# Exploring substitutions in a minibinder for a STAS domain-containing protein

The target is a STAS domain-containing protein.

Target sequence: MTPTTSGDVLTTSGGTRWTMRGEIDAAVQARREDELLRIAQSANERIHVDLGEVTFMDSGGLRLLYHAATAGSGAPVLERVPRRVRDLLELSGVVDLFELADDPTDEDSA

Starting binder sequence: SRRRELGYELLRRFIRAIKGMPPETFREAIEEFGDFHLQIFRDDMDPEEVEEAVEEILDEFDDLSEELLREIRREVREVIRRRRQ

The predicted pose of the binder on its target:
């Protein structure tokens, strides 16, 4: 019913850089999934996903990351991964689909 | 298909990760991530096929507790019920 959400995914660099922000949930999945899958399928290089502004993620957000991993060109690089998102990836069993960038300044900012 | 094969592999990894957890912990994990894993199957399967696929994977393990089996089966039924909307 309501199409508006507080979360979104911005794509730049011809689709190889994704910036996620806010609450990445089932509403974002429903709105963005088809386009992001198409973008991932067309990517000619690894997708980089900036997660530093993500405040919440559930199975909907995981689904979007899953598409980047399975449709894209190699394991996506996840940047500025909030602790809670990292825990989500590890518990869901999918963390090995990604490469988590090591950024010494961001582990406690989410 | 490729999606189906990956769905099987990811669900196996999930079950392998949670099967040694205490009941309160794996219950939370199933509530959080069950829909995600089952959505991967639903890309390529109807609801009845999903239930069968999950049972095939459960049968691959010989060390799952009755409580874990019950929680997984409950989640599968709930996801299938939501899809019929």
């Amino acid at each position: 019913m309501t199409p508006t959400t507080s979360g979104d995914v911005l794509t730049t660099s011809g689709g190889t850089r994704w910036t996620m922000r806010g609450e990445i949930d089932a509403a974002v999945q429903a709105r963005r999934e088809d386009e992001l899958l198409r973008i991932a399928q067309s990517a000619n290089e690894r997708i980089h996903v900036d997660l530093g502004e993500v405040t919440f993620m559930d199975s909907g957000g995981l689904r979007l990351l899953y598409h980047a991993a399975t449709a894209g060109s190699g394991a996506p690089v996840l940047e500025r991964v909030p602790r809670r998102v990292r825990d989500l990836l590890e518990l869901s069993g999918v963390v090995d689909l990604f490469e988590l960038a090591d950024d010494p300044t961001d582990e406690d900012s989410a | 298909s490729r999606r189906r094969e990956l769905g099987y592999e990811l669900l196996r990894r999930f079950i392998r990760a949670i099967k040694g957890m205490p009941p309160e912990t794996f219950r939370e994990a199933i509530e959080e991530f069950g829909d995600f894993h089952l959505q991967i199957f639903r890309d390529d399967m109807d609801p009845e096929e999903v239930e069968e696929a999950v049972e095939e994977i459960l049968d691959e393990f010989d060390d799952l507790s009755e409580e874990l089996l019950r929680e997984i089966r409950r989640e599968v039924r709930e996801v299938i019920r939501r899809r019929r909307q």

The structures and binding effects described here may be plausible, but all are computed rather than measured.

## Ile40→Trp

The first mutant carries Ile40→Trp in the binder's second helix, and its predicted affinity is lower. Ile40 rests against the target's Tyr66, whereas the mutant cannot be placed reliably on the target. The large indole ring may not fit here. The starting design remains the template, the best design so far and the basis for the next mutant.

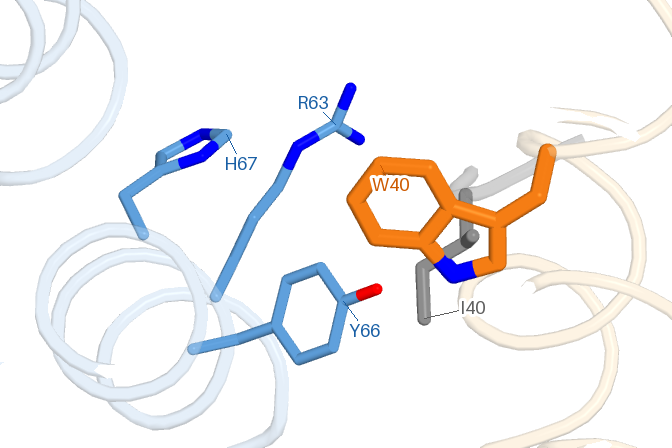
Ile40→Trp, with the old side chain in gray, the new one in orange, and the target's Arg63, Tyr66 and His67 in blue. The close-ups each come from a single predicted structure, whose polar contacts are dashed; only those that persist from model to model count as bonds in the text.

## Ala17→Asn

Ala17→Asn, in the first helix, gives higher predicted affinity. Alanine makes no consistent contact, but asparagine hydrogen-bonds to the target's backbone at Glu90 and Leu91. Those bonds probably outweigh a lost contact between binder Phe36 and target Ser59. This mutant becomes the template.

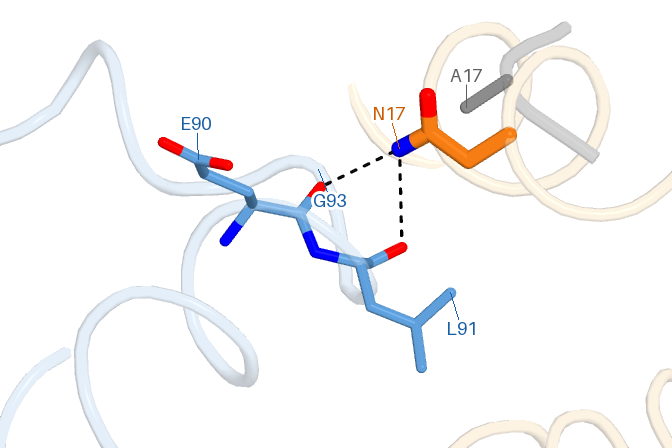
Ala17→Asn beside the target's Glu90, Leu91 and Gly93.

## Leu6→Ile and Asn17→Thr

With both Leu6→Ile and Asn17→Thr in the first helix, predicted affinity is far lower. Leu6 grazes the target's Tyr66, Thr70 and Leu97, while isoleucine settles against Thr70. Binder Arg3 gains a hydrogen bond to target His67 but also approaches the like-charged Arg63.

Threonine loses the backbone hydrogen bonds of Asn17, perhaps because its hydroxyl cannot reach as far as the amide. That is a plausible cost, though the two substitutions cannot be judged separately.

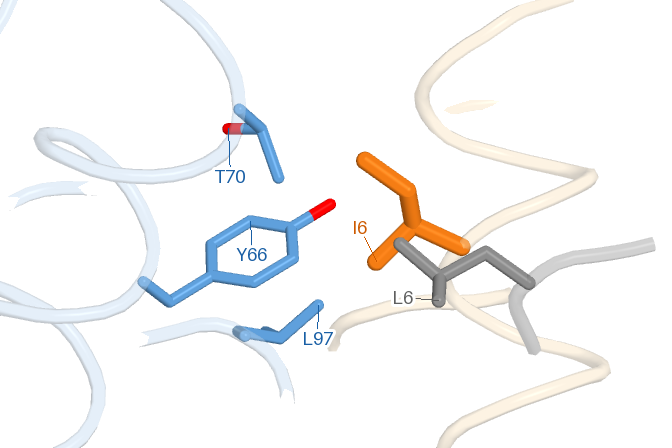
Leu6→Ile with the target's Tyr66, Thr70 and Leu97.

## Phe36→Tyr

Phe36→Tyr, in the second helix, sharply lowers predicted affinity. The phenylalanine ring nestles among the target's Leu62, Arg63, Tyr66 and Val94, and with tyrosine no dependable binding arrangement emerges. The added hydroxyl may be hard to accommodate in such largely nonpolar surroundings.

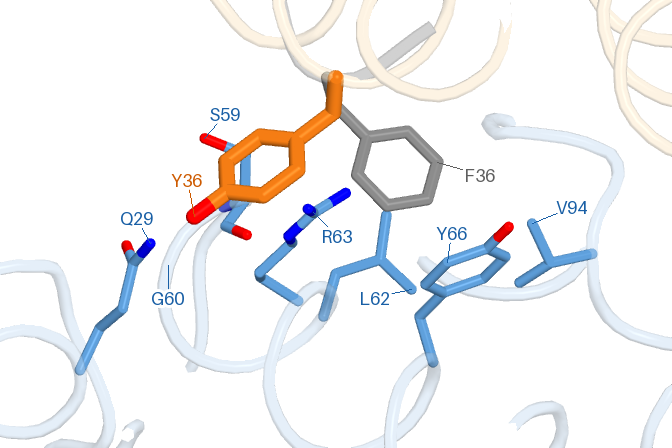
Phe36→Tyr laid onto the template's pose, among the target's Leu62, Arg63, Tyr66 and Val94.

## Ala29→Gly

Predicted affinity is lower for Ala29→Gly in the second helix. Either residue only brushes the target's Leu91. Elsewhere, binder Met21 gains contact with that leucine, while binder Phe33 loses its packing against target Leu62, Leu88 and Leu91. Glycine forms helices less readily than alanine, so it may loosen the helix that presents these interface residues.

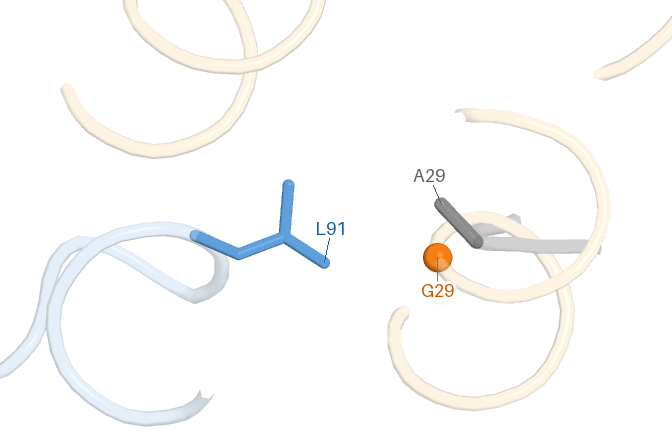
Ala29→Gly next to the target's Leu91.

## Phe36→Val

The Phe36→Val mutant has much lower predicted affinity. The ring's contacts with target Leu62, Arg63, Tyr66 and Val94 give way to an uncertain placement of the binder. Valine is nonpolar, but probably too short to span this patch.

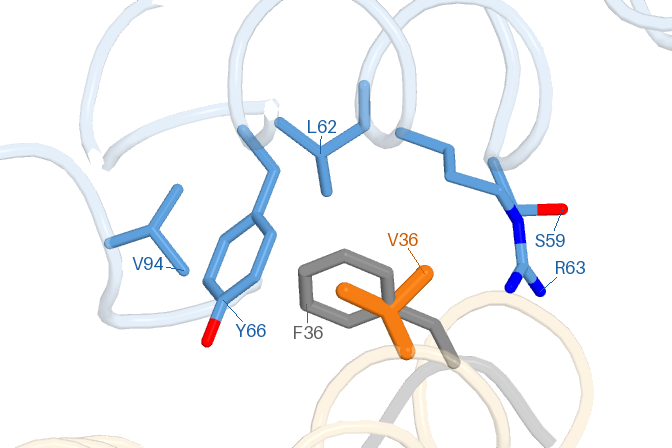
Phe36→Val with the target's Leu62, Arg63, Tyr66 and Val94.

## Ile40→Asn

With Ile40→Asn, predicted affinity is higher. Asparagine keeps isoleucine's contact with the target's Tyr66 and adds a hydrogen bond to its Arg63. That arginine also bonds to the backbone of binder Phe36, and binder Met21 now leans on target Leu91. A small amide seems well suited to a spot shared by an aromatic ring and a charged hydrogen-bond donor. The template now carries Asn17 and Asn40.

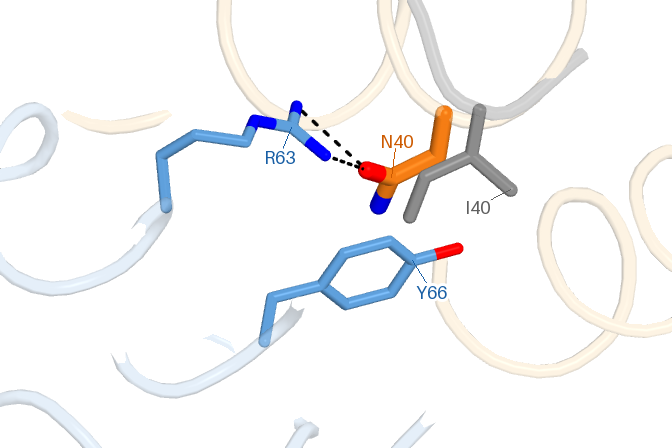
Ile40→Asn beside the target's Arg63 and Tyr66.

## Phe36→Asp

Phe36→Asp leaves predicted affinity far lower. In the template, Phe36 covers the target's Leu62, Arg63, Tyr66 and Val94 and bonds to Arg63 through its backbone. The mutant yields no trustworthy model of the complex. Although aspartate could in principle pair with arginine, removing the ring and putting a charge on a greasy surface probably costs much more.

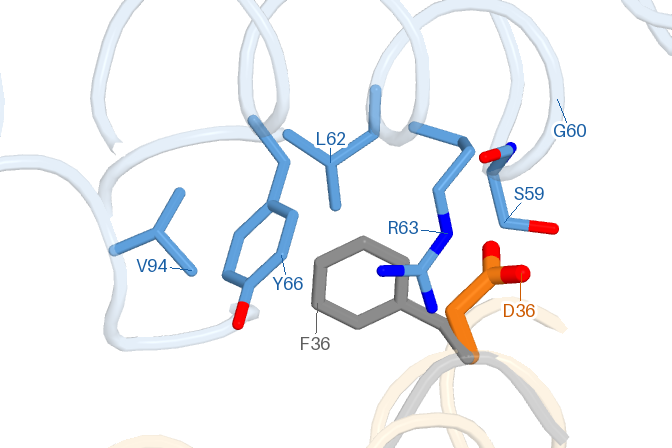
Phe36→Asp laid onto the template's pose, near the target's Leu62, Arg63, Tyr66 and Val94.

## Phe33→Tyr

Predicted affinity is much lower after Phe33→Tyr in the second helix. Phenylalanine touches the target's Ser59, Leu62, Leu88, Leu91 and Ser92, and tyrosine retains only Leu88 and Leu91. The binder also loses the packing of Met21 and hydrogen bonds from Glu32 and the Phe36 backbone.

New hydrogen bonds form to the target's Gln29, Thr70 and Gly93, but apparently do not compensate. The hydroxyl may push the binder into a less snug position.

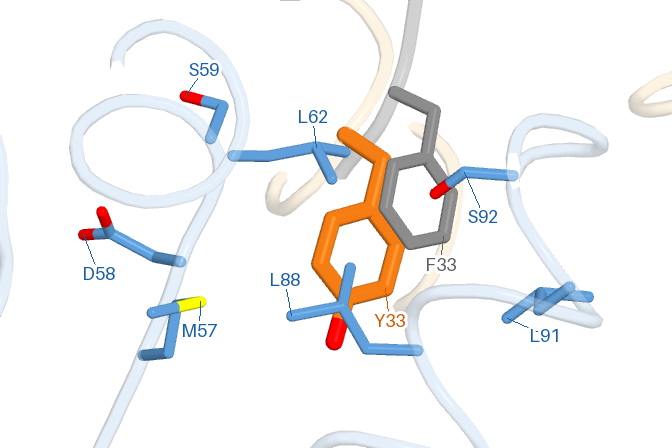
Phe33→Tyr with the target's Ser59, Leu62, Leu88, Leu91 and Ser92.

## Arg13→Leu

Arg13→Leu, in the first helix, lowers predicted affinity. Arginine lies against the target's Gly93, which the shorter leucine hardly reaches. Charge may matter too, since Arg13 forms a salt bridge with target Asp96 in the starting design, though not in the current template.

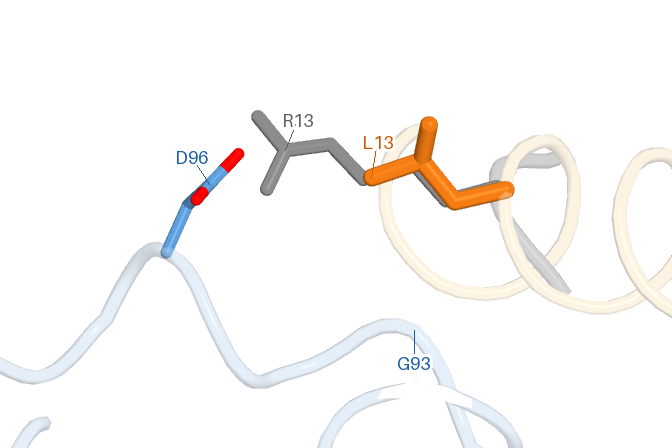
Arg13→Leu near the target's Gly93 and Asp96.

## Asn40→Leu

For Asn40→Leu, predicted affinity is far lower. Leucine still meets the target's Tyr66, but its side chain cannot hydrogen-bond to Arg63, and the bond between that arginine and the binder's Phe36 backbone also disappears. This suggests that the amide supplies something packing alone does not.

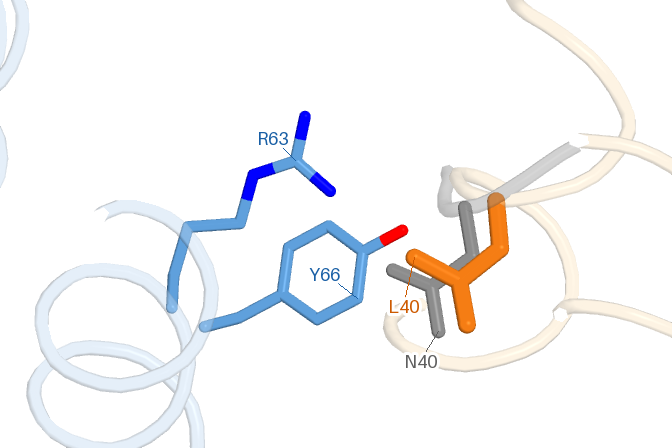
Asn40→Leu with the target's Arg63 and Tyr66.

## Asn40→Gln

The conservative substitution Asn40→Gln gives lower predicted affinity. Asparagine engages the target's Arg63 and Tyr66, whereas glutamine finds no lasting partner. Its extra methylene probably carries the amide out of position.

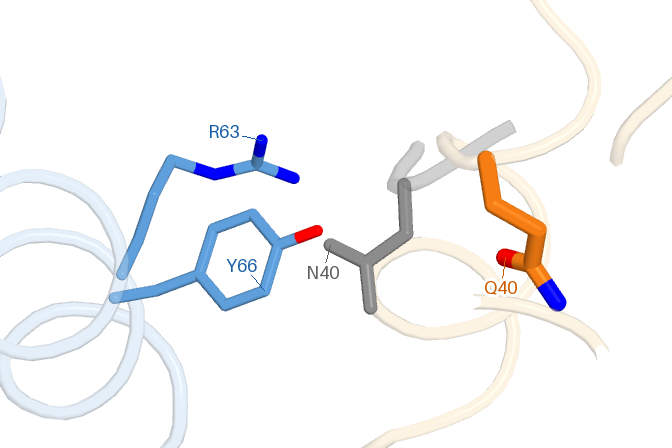
Asn40→Gln beside the target's Arg63 and Tyr66.

## Gln39→Trp

Predicted affinity is lower with Gln39→Trp in the second helix. Glutamine only skims the target's Arg63, while tryptophan presses against Arg63, Tyr66 and His67, and binder Asp35 gains a salt bridge to the arginine. However, the binder's Asn40 and Phe36 backbone both lose their hydrogen bonds to it. The added contacts seem to displace more useful ones.

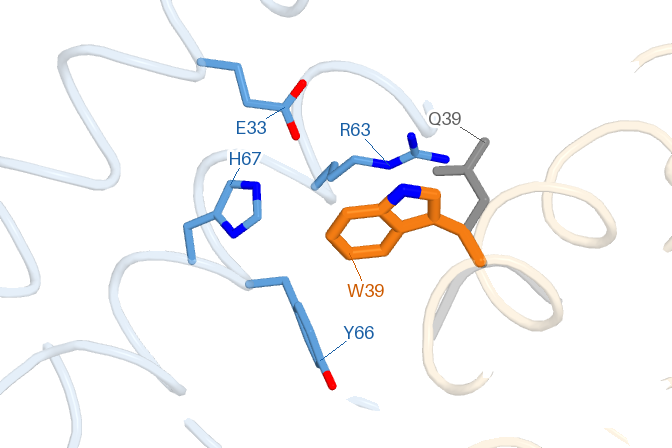
Gln39→Trp among the target's Glu33, Arg63, Tyr66 and His67.

## Arg13→Tyr and Glu32→Met

Pairing Arg13→Tyr with Glu32→Met in the second helix makes predicted affinity much lower. Tyrosine preserves arginine's contact with target Gly93. Glu32 sits near the like-charged target Asp58 and hydrogen-bonds with Ser59. Methionine removes both the repulsion and the bonds, and makes only glancing contact with target Ser59 and Leu88.

Binder Asp43 gains a salt bridge to target Arg63, but the Phe36 backbone bond to that arginine is lost, as are the links from binder Asn17 to target Glu90 and from binder Met21 to target Leu91. Either substitution, or both, could be responsible.

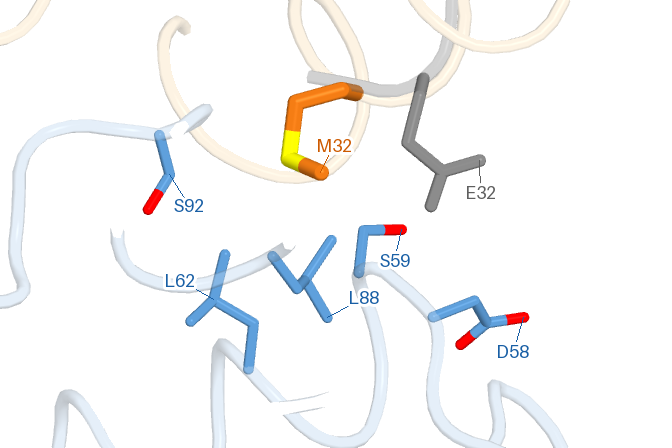
Glu32→Met with the target's Asp58, Ser59 and Leu88.

## Glu71→Leu

Glu71→Leu, in the fourth helix, leaves predicted affinity about the same. Neither side chain makes sustained contact with the target, which probably explains the neutral result. The template keeps Glu71.

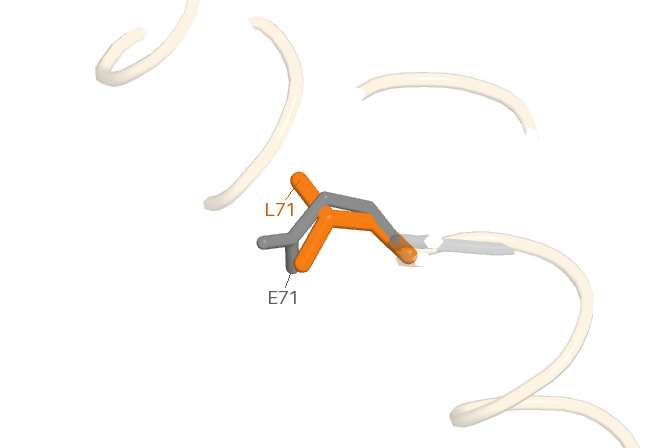
Glu71→Leu, with no target residue close enough to be drawn.

## Met21→Leu and Glu32→Leu

Together, Met21→Leu in a binder loop and Glu32→Leu give higher predicted affinity. Leu21 touches the target's Leu91 more lightly than methionine does. Leu32 gives up glutamate's hydrogen bonds with target Ser59, removes the negative charge near Asp58, and fits against Leu88, Leu91 and Ser92.

Meanwhile, binder Phe33 loses its packing with target Leu62, Leu88 and Leu91, so Leu32 appears to take over part of that surface. Swapping repulsion for nonpolar contact could explain the gain, but neither substitution is tested alone. Both join the template.

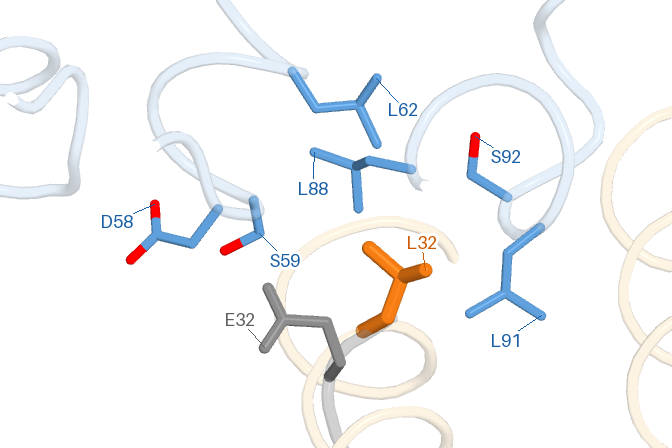
Glu32→Leu with the target's Asp58, Ser59, Leu88, Leu91 and Ser92.

## His37→Tyr and Asn40→Ser

The mutant with His37→Tyr and Asn40→Ser, both in the second helix, has far lower predicted affinity. In the template, His37 hydrogen-bonds to the backbone of target Ser92, and Asn40 to target Arg63. The mutant has no well-defined position on the target. Tyrosine may be too bulky for one bond and serine too short for the other, but their separate effects are unknown.

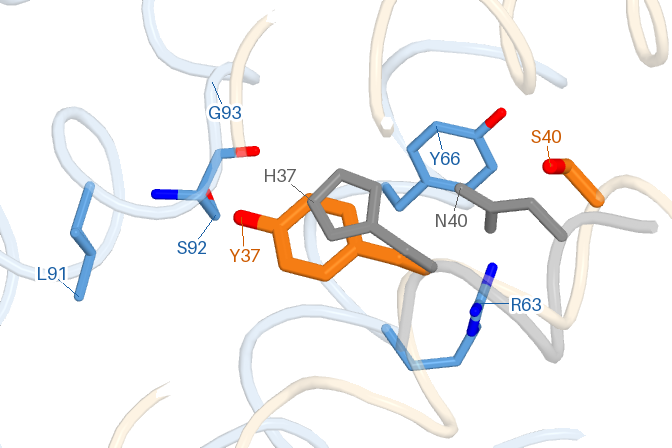
His37→Tyr and Asn40→Ser laid onto the template's pose, near the target's Arg63, Tyr66 and Ser92.

## Asn40→Gln revisited

In the template that includes Leu21 and Leu32, Asn40→Gln again lowers predicted affinity. This time glutamine rests against the target's Tyr66 and hydrogen-bonds to it, but asparagine's bond to target Arg63 is gone. Both glutamine mutants lack that bond, suggesting that the amide's partner matters.

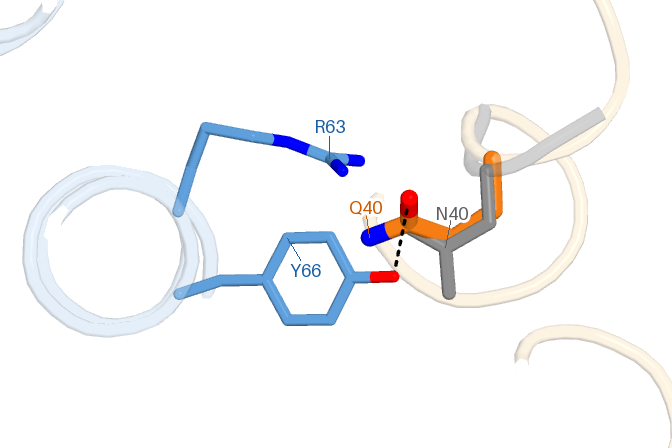
Asn40→Gln with the target's Arg63 and Tyr66.

## The resulting design

The best design overall carries Ala17→Asn, Met21→Leu, Glu32→Leu and Ile40→Asn. Its predicted affinity is far higher than the starting design's, and its interface is modelled with confidence.

Final binder sequence: SRRRELGYELLRRFIRNIKGLPPETFREAIELFGDFHLQNFRDDMDPEEVEEAVEEILDEFDDLSEELLREIRREVREVIRRRRQ

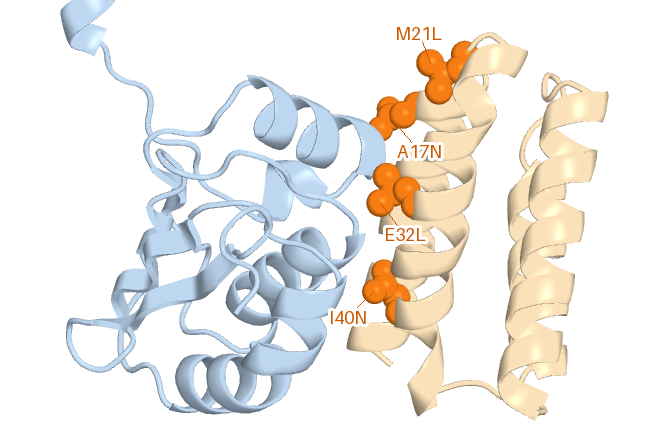
The whole final complex, with the target in pale blue, the binder in pale orange and the side chains that differ from the start as orange spheres.

## What this target wants from a binder

The predictions favor a nonpolar core presented by two helices. Binder Phe36 covers the target's Leu62, Arg63, Tyr66 and Val94, with binder Leu6 and Leu10 also meeting Tyr66. Binder Phe14 and Leu32 cover the patch around target Leu91 and Ser92, although Leu32 is tested only alongside Leu21.

Around that core, they favor polar side chains with a suitable reach. Binder Asn17 bonds to the backbone of target Glu90, binder His37 to the backbone of target Ser92, and binder Asn40 to target Arg63. Arginine is also preferred to leucine at binder position 13.

The predictions argue against a smaller, charged or hydroxyl-bearing residue at binder position 36, and against tyrosine at 33, glycine at 29, tryptophan at 39, and a longer or purely nonpolar side chain at 40. New contacts appear to be a poor trade when they cost the binder its hydrogen bonds to the target's Arg63.